Study questions on a designed minibinder and the enzyme-family domain it covers

The surface covered by the binder is mixed in character. One part is a helix near the start of the target chain, with greasy side chains and an acidic one. Beside it runs a strand rich in leucine and valine but dotted with glutamates. Loops at the far end add polar and charged groups. The target is a glyoxalase/fosfomycin resistance/dioxygenase domain-containing protein from Bacillaceae, and the binder is an 86-residue minibinder. The structures here are computed, and every effect on binding comes from a model's scoring of the predicted interface, not from an experiment.

Target sequence: MRFHHLGLEVFSIDDSLSFYCGYLQFELEQVLLLGGEKIYFLTNGGLRLELVESKEAPNMHICFEVKEFPANLPADKEYHSYENGWESCFFNNGEGQLIELLKRN

Starting binder, the first working design: GYKPETLFEFDGIELVQVGDQVASTSLEKGNNAFILKAKKENGKFKVKLIYKFEDSSYEEDKEVNNEDELKELFKESYEEYKKELQ

Modelled complex:
């Protein structure tokens, strides 16, 4: 298991890209369309951010890459499968933090 | 500005510009990936292509003179990557 990205839902992708790429000099790593959402991955000094535009209140999550999903995940877990063969599982860690586990096949 | 602009779409992936940066990635199964990153400098584009396979990775550095040449390089490089991936 290792860190993959910090996920940020943002109100304005334009404003966020202006801040991270323009002001903070993040590199644009990749742009994907997954599950009907356009996703921007940005990097700076080993930190990877995932930006997704959302009209709802901004949310955050921390994503770790795993080889296999653990057996005893919380009851609120939600599994997702994507077109590129990726699978993820989202759950709350009991401290109000949203966690994603990402399995790249 | 930094408003993202899709310059070109080919075979399910997009070539996207944000400011002076351009990126496109095809994430395949496992460790396989096609990656294009470019930076616009002095009216030209300095391009890095990264071709990832399960056990190997290959990089190329290119320079193209304009957006049309960038689109051509993108399409041709991605086509060749997919052909080699088969």
């Amino acid at each position: 298991m290792r860190f993959h990205h910090l996920g940020l839902e943002v109100f304005s992708i334009d404003d966020s890209l202006s801040f991270y790429c323009g002001y903070l000099q993040f590199e644009l790593e990749q742009v994907l369309l997954l599950g009907g959402e356009k996703i921007y991955f940005l990097t700076n000094g080993g930190l990877r951010l995932e930006l997704v535009e959302s009209k709802e209140a901004p949310n955050m999550h921390i994503c770790f890459e795993v080889k296999e999903f653990p057996a005893n995940l919380p009851a609120d877990k939600e599994y997702h499968s994507y077109e590129n063969g990726w699978e993820s599982c989202f759950f709350n860690n009991g401290e109000g933090q949203l966690i994603e586990l990402l399995k790249r096949n | 500005g930094y408003k993202p602009e899709t310059l070109f779409e080919f075979d399910g992936i997009e070539l996207v510009q944000v400011g002076d940066q351009v990126a496109s990635t095809s994430l395949e199964k496992g460790n396989n990936a096609f990656i294009l990153k470019a930076k616009k400098e002095n009216g030209k584009f300095k391009v890095k292509l990264i071709y990832k396979f399960e056990d190997s990775s290959y990089e190329e550095d290119k320079e193209v003179n304009n957006e049309d040449e960038l689109k051509e390089l993108f399409k041709e490089s991605y086509e060749e990557y997919k052909k080699e991936l088969q």

Each design below changes the working design of that moment. A mutation is carried forward only if the prediction improves.

Problem: In the binder's first loop, Pro4 rests on the target's Ile13, Leu17 and Tyr40. On its third strand, the side chain of Gln21 hydrogen-bonds to the backbone of the target's Phe26 and Leu28 and lies against Glu27 and Leu28. Should Pro4Leu + Gln21Leu be avoided?

Solution: Yes, predicted binding drops, and the working design stays as it is. The model cannot place this variant with confidence, so there are no new contacts to read. Leucine cannot make glutamine's side-chain hydrogen bonds, which may contribute, but the two mutations come together and neither can be blamed alone.

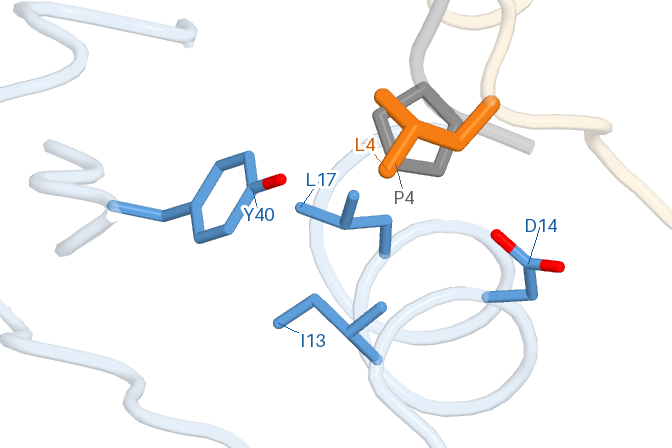
Pro4Leu, with the old side chain in gray, the new one in orange and the target's Ile13, Asp14, Leu17 and Tyr40 in blue. Dashes in these pictures mark polar contacts in a single prediction; the discussion ignores those that don't recur across predictions.

Problem: Val16, on the binder's second strand, packs against the target's Val31. Does the Val16Asp variant enhance the predicted binding of the binder to the target?

Solution: No, predicted binding is essentially unaltered, and the mutation is not kept. Asp16 forms a salt bridge with the target's Lys38, while the contact with Val31 disappears. Probably the gain of a charge pair roughly offsets the loss of a greasy contact.

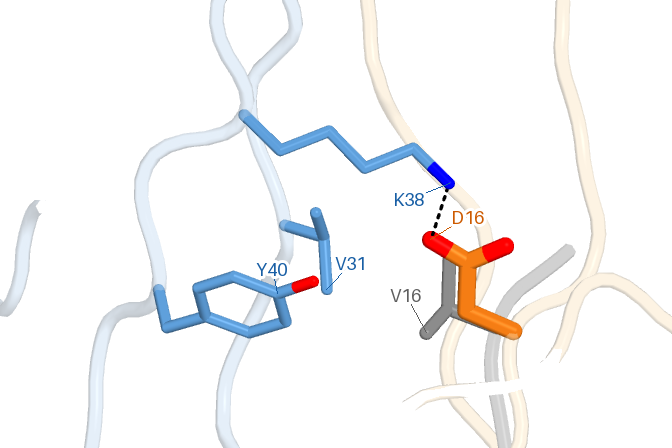
Val16Asp, with the target's Val31, Lys38 and Tyr40.

Problem: Ala23, on the binder's third strand, touches the target's Leu28. Does the Ala23Leu variant retain less predicted affinity for the target than the working design?

Solution: No, it retains about the same, so Ala23 remains. Leu23 reaches the target's Leu28, Glu29 and Gln30, but neighboring Gln21 loses its packing on Leu28. The larger side chain may simply take over surface that its neighbor was using.

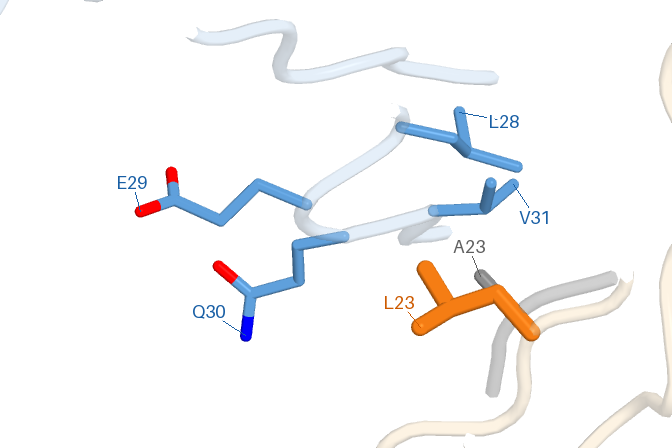
Ala23Leu, with the target's Leu28, Glu29, Gln30 and Val31.

Problem: Val22 sits between two contact residues on the binder's third strand, and is itself only marginally in touch with the target's Leu28. Would Val22Trp strengthen how the binder is predicted to grip the target?

Solution: No, predicted binding stays roughly where it was, and Val22 is retained. Trp22 finds no lasting contact with the target. The whole binder shifts instead: Gly12 and Glu14 gain backbone hydrogen bonds to the target's Leu33 and Val31, while Gln21, Ala23 and Thr25 lose packing. These exchanges may balance, though the contacts do not prove it.

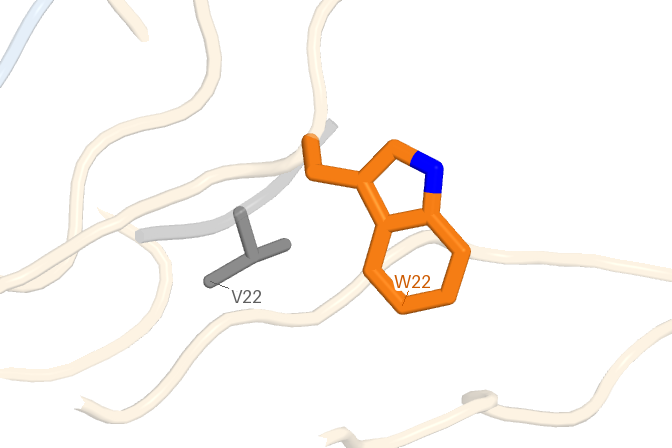
Val22Trp, with the old binder laid onto the new pose; no target residue is close enough to be drawn.

Problem: Gln21 still has its side-chain hydrogen bonds to the backbone of the target's Phe26 and Leu28, and its packing on Glu27 and Leu28. Should Gln21Trp be avoided?

Solution: No, it boosts predicted binding and joins the working design. Trp21 gives up the hydrogen bonds but still packs on the target's Glu27 and Leu28. Nearby, Ala23 gains contact with Gln30, and Thr25 gains a backbone hydrogen bond with Val31. The likely reason is tryptophan's broad aromatic surface, which suits a partly greasy patch.

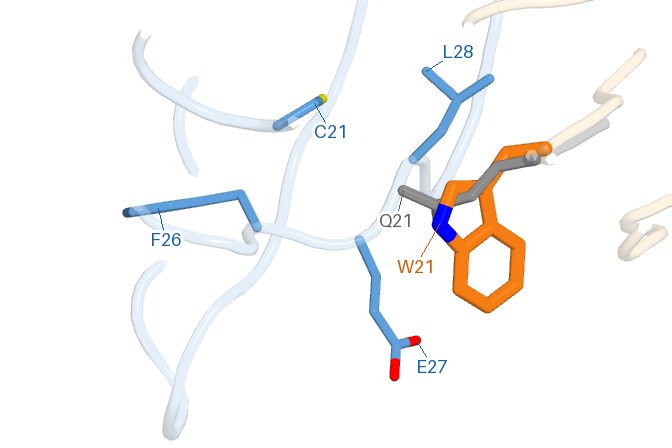
Gln21Trp, with the target's Cys21, Phe26, Glu27 and Leu28.

Problem: Lys3, in the binder's first loop, lies against the target's Asp14. Does the Lys3Glu variant enhance predicted binding to the target?

Solution: No, it reduces predicted binding, and Lys3 stays. Glu3 still sits against Asp14, but now one negative charge faces another. Repulsion between them is the probable cause, although several contacts on the binder's second and third strands rearrange as well.

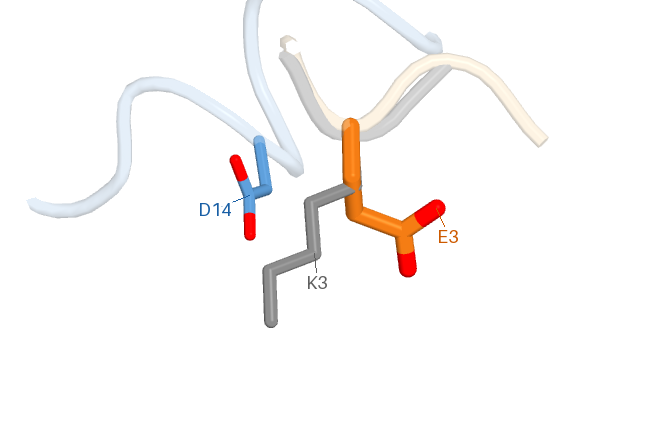
Lys3Glu, with the target's Asp14.

Problem: Trp21, now part of the working design, packs on the target's Glu27 and Leu28. Does the Trp21Tyr variant retain less predicted affinity for the target than the working design?

Solution: Yes, it retains less, so Trp21 is kept. Tyr21 touches the same two target residues. Elsewhere, Gly30 loses its backbone hydrogen bond with the target's Asn105, and Lys37 loses its salt bridge with Glu27. Tyrosine is aromatic too, but smaller and more polar, and may cover this patch less fully.

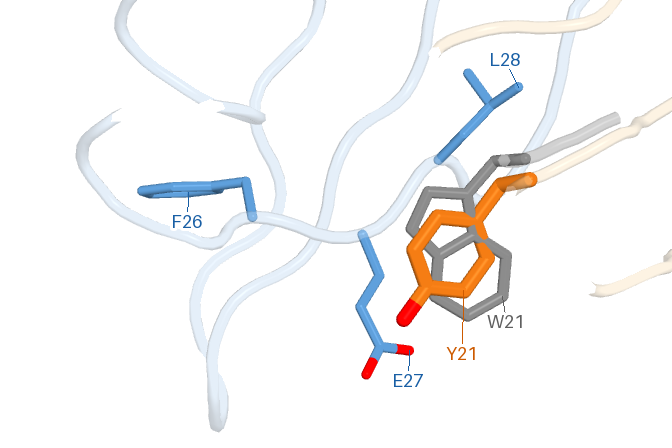
Trp21Tyr, with the target's Phe26, Glu27 and Leu28.

Problem: Lys37, on the binder's fourth strand, forms a salt bridge with the target's Glu27. Would Lys37Arg strengthen how the binder is predicted to grip the target?

Solution: Yes, it strengthens predicted binding and is carried forward beside Trp21. Arg37 keeps the salt bridge with Glu27 and also packs on the target's Glu29. Arginine's larger charged group may let it serve two acidic neighbors at once.

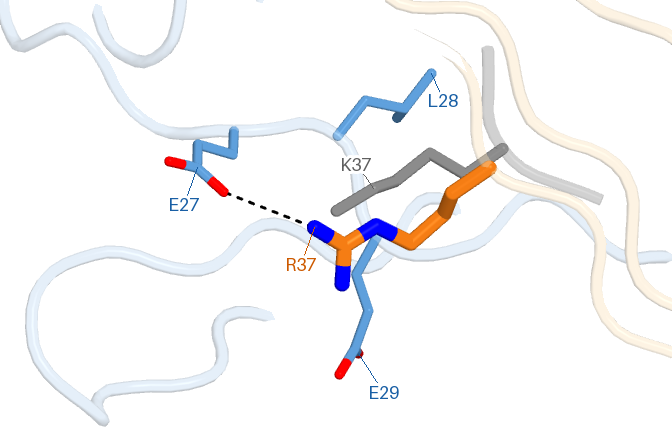
Lys37Arg, with the target's Glu27, Leu28 and Glu29.

Problem: The loop between the binder's third and fourth strands holds Leu27, which packs on the target's Leu32 and Trp86, and Asn31, which hydrogen-bonds to Arg104. Should Leu27Val + Asn31Tyr be avoided?

Solution: No, the pair boosts predicted binding, and both mutations enter the working design. Val27 packs on the target's Leu32 and Asn84. Tyr31 hydrogen-bonds to Glu65 and packs on Arg104, and the backbone of Glu28 gains a hydrogen bond to Asn84. Tyrosine can both pack and hydrogen-bond, which may help here, but the two mutations' shares cannot be separated.

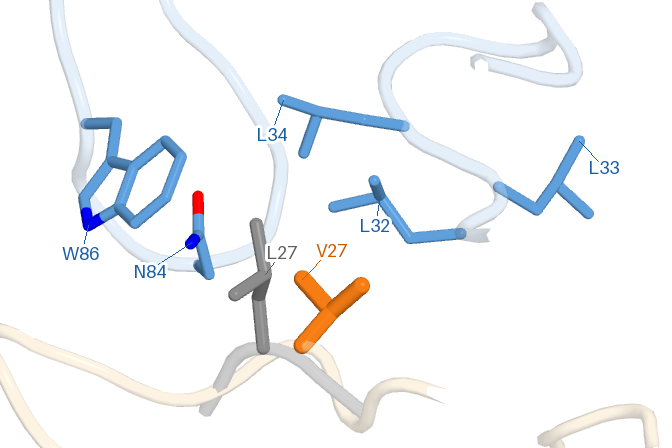
Leu27Val, with the target's Leu32, Leu33, Leu34, Asn84 and Trp86.

Problem: Tyr31 now hydrogen-bonds to the target's Glu65 and packs on Arg104. Does the Tyr31Asp variant enhance predicted binding to the target?

Solution: No, it reduces predicted binding, and Tyr31 stays. Asp31 only grazes the target's Arg104 and Asn105, and the link to Glu65 is gone. Despite a charge opposite to arginine's, aspartate is probably too small to replace tyrosine's contacts.

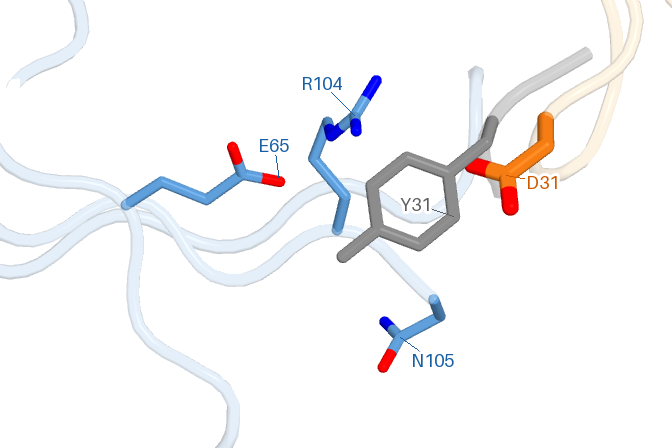
Tyr31Asp, with the target's Glu65, Arg104 and Asn105.

Problem: Val27, in the same binder loop, packs on the target's Leu32 and Asn84. Does the Val27Ser variant retain less predicted affinity for the target than the working design?

Solution: Yes, it retains far less, and Val27 is kept. Ser27 has no steady contact with the target, and packing by Val16 and Ala23 is lost too. Serine is small and polar, so it probably cannot fill a greasy spot beside Leu32.

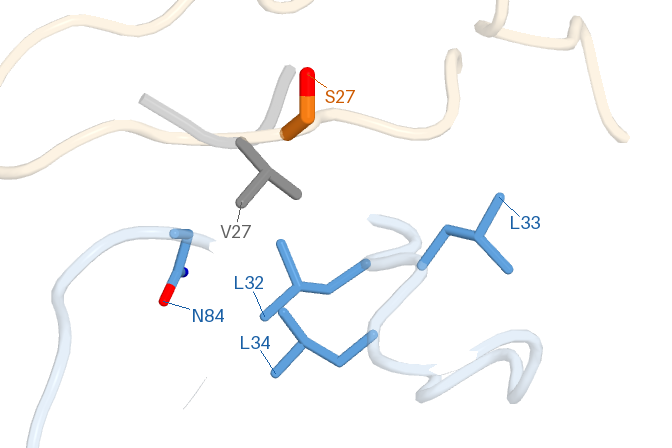
Val27Ser, with the target's Leu32, Leu33, Leu34 and Asn84.

Problem: Next along the loop is Glu28, whose backbone hydrogen-bonds to the target's Asn84. Would Glu28Val strengthen how the binder is predicted to grip the target?

Solution: No, it weakens the predicted grip greatly, and Glu28 remains. Val28 does pack on the target's Leu32 and Trp86, but the hydrogen bond to Asn84 is lost, along with packing by Val16 and Ala23. Those losses may outweigh the new greasy contact, though they do not fully explain so large a drop.

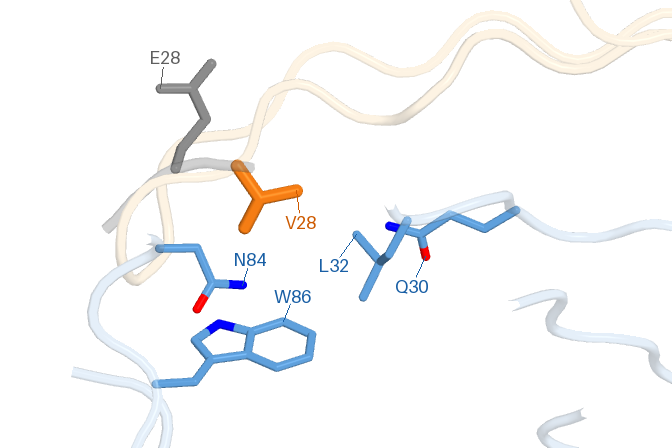
Glu28Val, with the target's Gln30, Leu32, Asn84 and Trp86.

Problem: In the current working design, the side chain of Arg37 hydrogen-bonds to the backbone of the target's Glu29 and packs on that residue. Should Arg37Lys be avoided?

Solution: Not necessarily; it is predicted to be neutral, and Arg37 stays by default. Lys37 forms a salt bridge with the target's Glu27 instead. Both side chains are long and positively charged, so either can probably satisfy this acidic stretch. The advantage arginine showed earlier does not reappear in this later background.

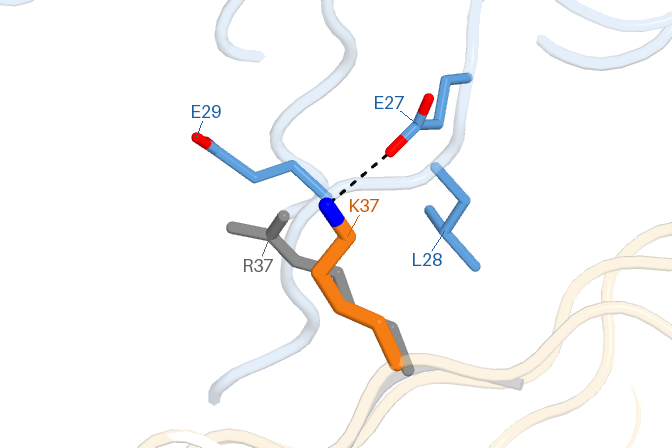
Arg37Lys, with the target's Glu27, Leu28 and Glu29.

Problem: Back in the first loop, Tyr2 packs on the target's Leu17, Ser18, Cys21 and Gly22, while Pro4 packs on Ile13, Leu17 and Tyr40. Does the Tyr2Phe + Pro4Gly variant enhance predicted binding to the target?

Solution: No, it reduces predicted binding severely, and both original residues stay. Phe2 keeps only Cys21 and Gly22, and Gly4 is left brushing Asp14 and Leu17. Glycine has no side chain to cover the greasy helix, a likely part of the loss, but this design cannot divide the blame.

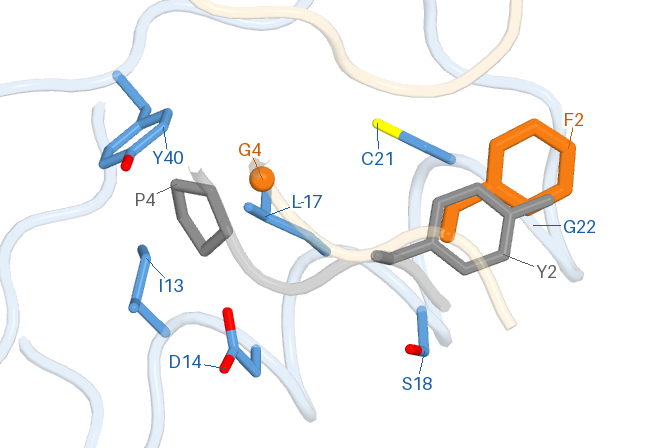
Tyr2Phe + Pro4Gly, with the target's Ile13, Asp14, Leu17, Ser18, Cys21, Gly22 and Tyr40.

Problem: Tyr2 again packs on the target's Leu17, Ser18, Cys21 and Gly22, this time with Pro4 left in place. Does the Tyr2Met variant retain less predicted affinity for the target than the working design?

Solution: No, it retains about the same, and Tyr2 is kept. Met2 packs on all four of those target residues, and its backbone adds a hydrogen bond to Ser18. Methionine is also long and largely greasy, so it probably covers the helix about as well.

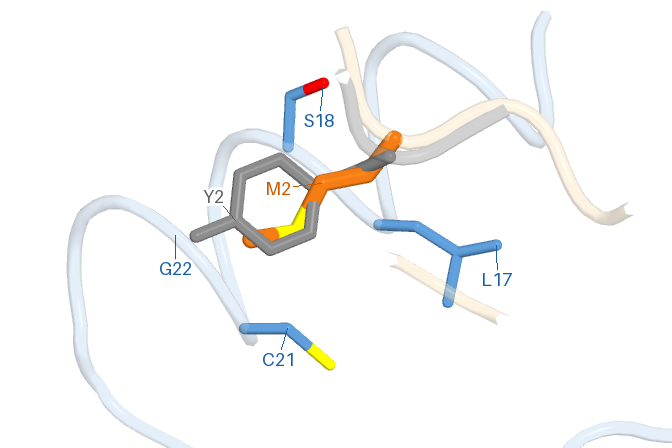
Tyr2Met, with the target's Leu17, Ser18, Cys21 and Gly22.

Problem: Ala23 packs on the target's Leu28 and Gln30, and the backbone of Glu28 hydrogen-bonds to Asn84. Would Ala23Met + Glu28Thr strengthen how the binder is predicted to grip the target?

Solution: No, it weakens the predicted grip greatly, and neither mutation is kept. Met23 spreads over the target's Leu28, Glu29, Gln30 and Val31, and Thr28 still hydrogen-bonds to Asn84. However, Trp21 loses its packing on Glu27 and Leu28. Bulky Met23 may crowd that tryptophan, but the effects of the two mutations are not separated.

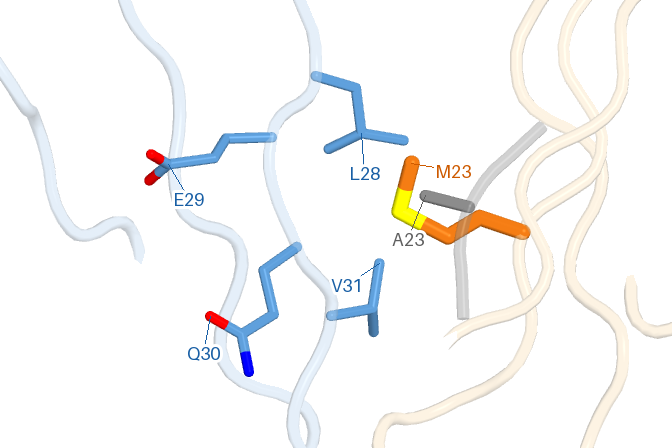
Ala23Met, with the target's Leu28, Glu29, Gln30 and Val31.

The overall best is therefore the working design carrying Gln21Trp + Lys37Arg + Leu27Val + Asn31Tyr. It is predicted to bind far better than the starting binder, with a confidently modelled interface.

Final binder sequence: GYKPETLFEFDGIELVQVGDWVASTSVEKGYNAFILRAKKENGKFKVKLIYKFEDSSYEEDKEVNNEDELKELFKESYEEYKKELQ

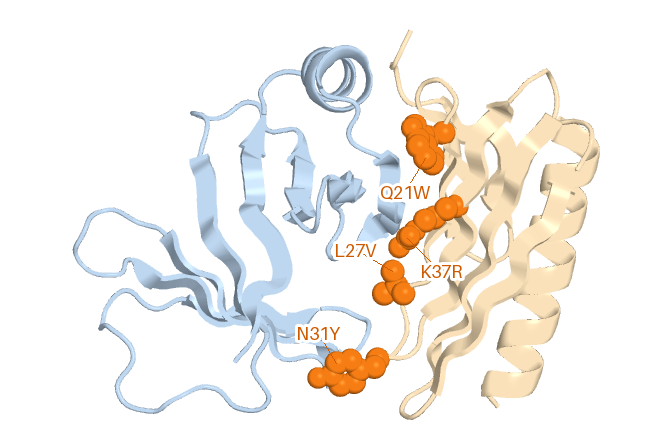
The whole final complex, with the target in pale blue, the binder in pale orange and the side chains that differ from the start as orange spheres.

What does this target want from a binder? Against its helix, the predictions favor a long, largely greasy residue at position 2, where tyrosine and methionine do equally well. They also favor keeping Pro4, though it was changed only alongside other residues. Position 3 should not be acidic, because it faces the target's Asp14.

Along the target's strand, position 21 is best as tryptophan; glutamine and tyrosine are both predicted to be weaker. Position 37 wants a long positive side chain near Glu27 and Glu29, with lysine or arginine acceptable in the final background. Position 16 tolerates either a greasy contact or an acid that pairs with Lys38. Extra bulk at position 23 brings no predicted gain.

At the loop end, position 27 needs a greasy side chain against Leu32, not serine. Position 31 favors tyrosine over aspartate, next to Glu65 and Arg104. Glu28 is best left alone: valine there is predicted to be very costly, and threonine fares badly too, though only in company with Ala23Met. More contact is not always better, since several mutations that add it bring no predicted benefit.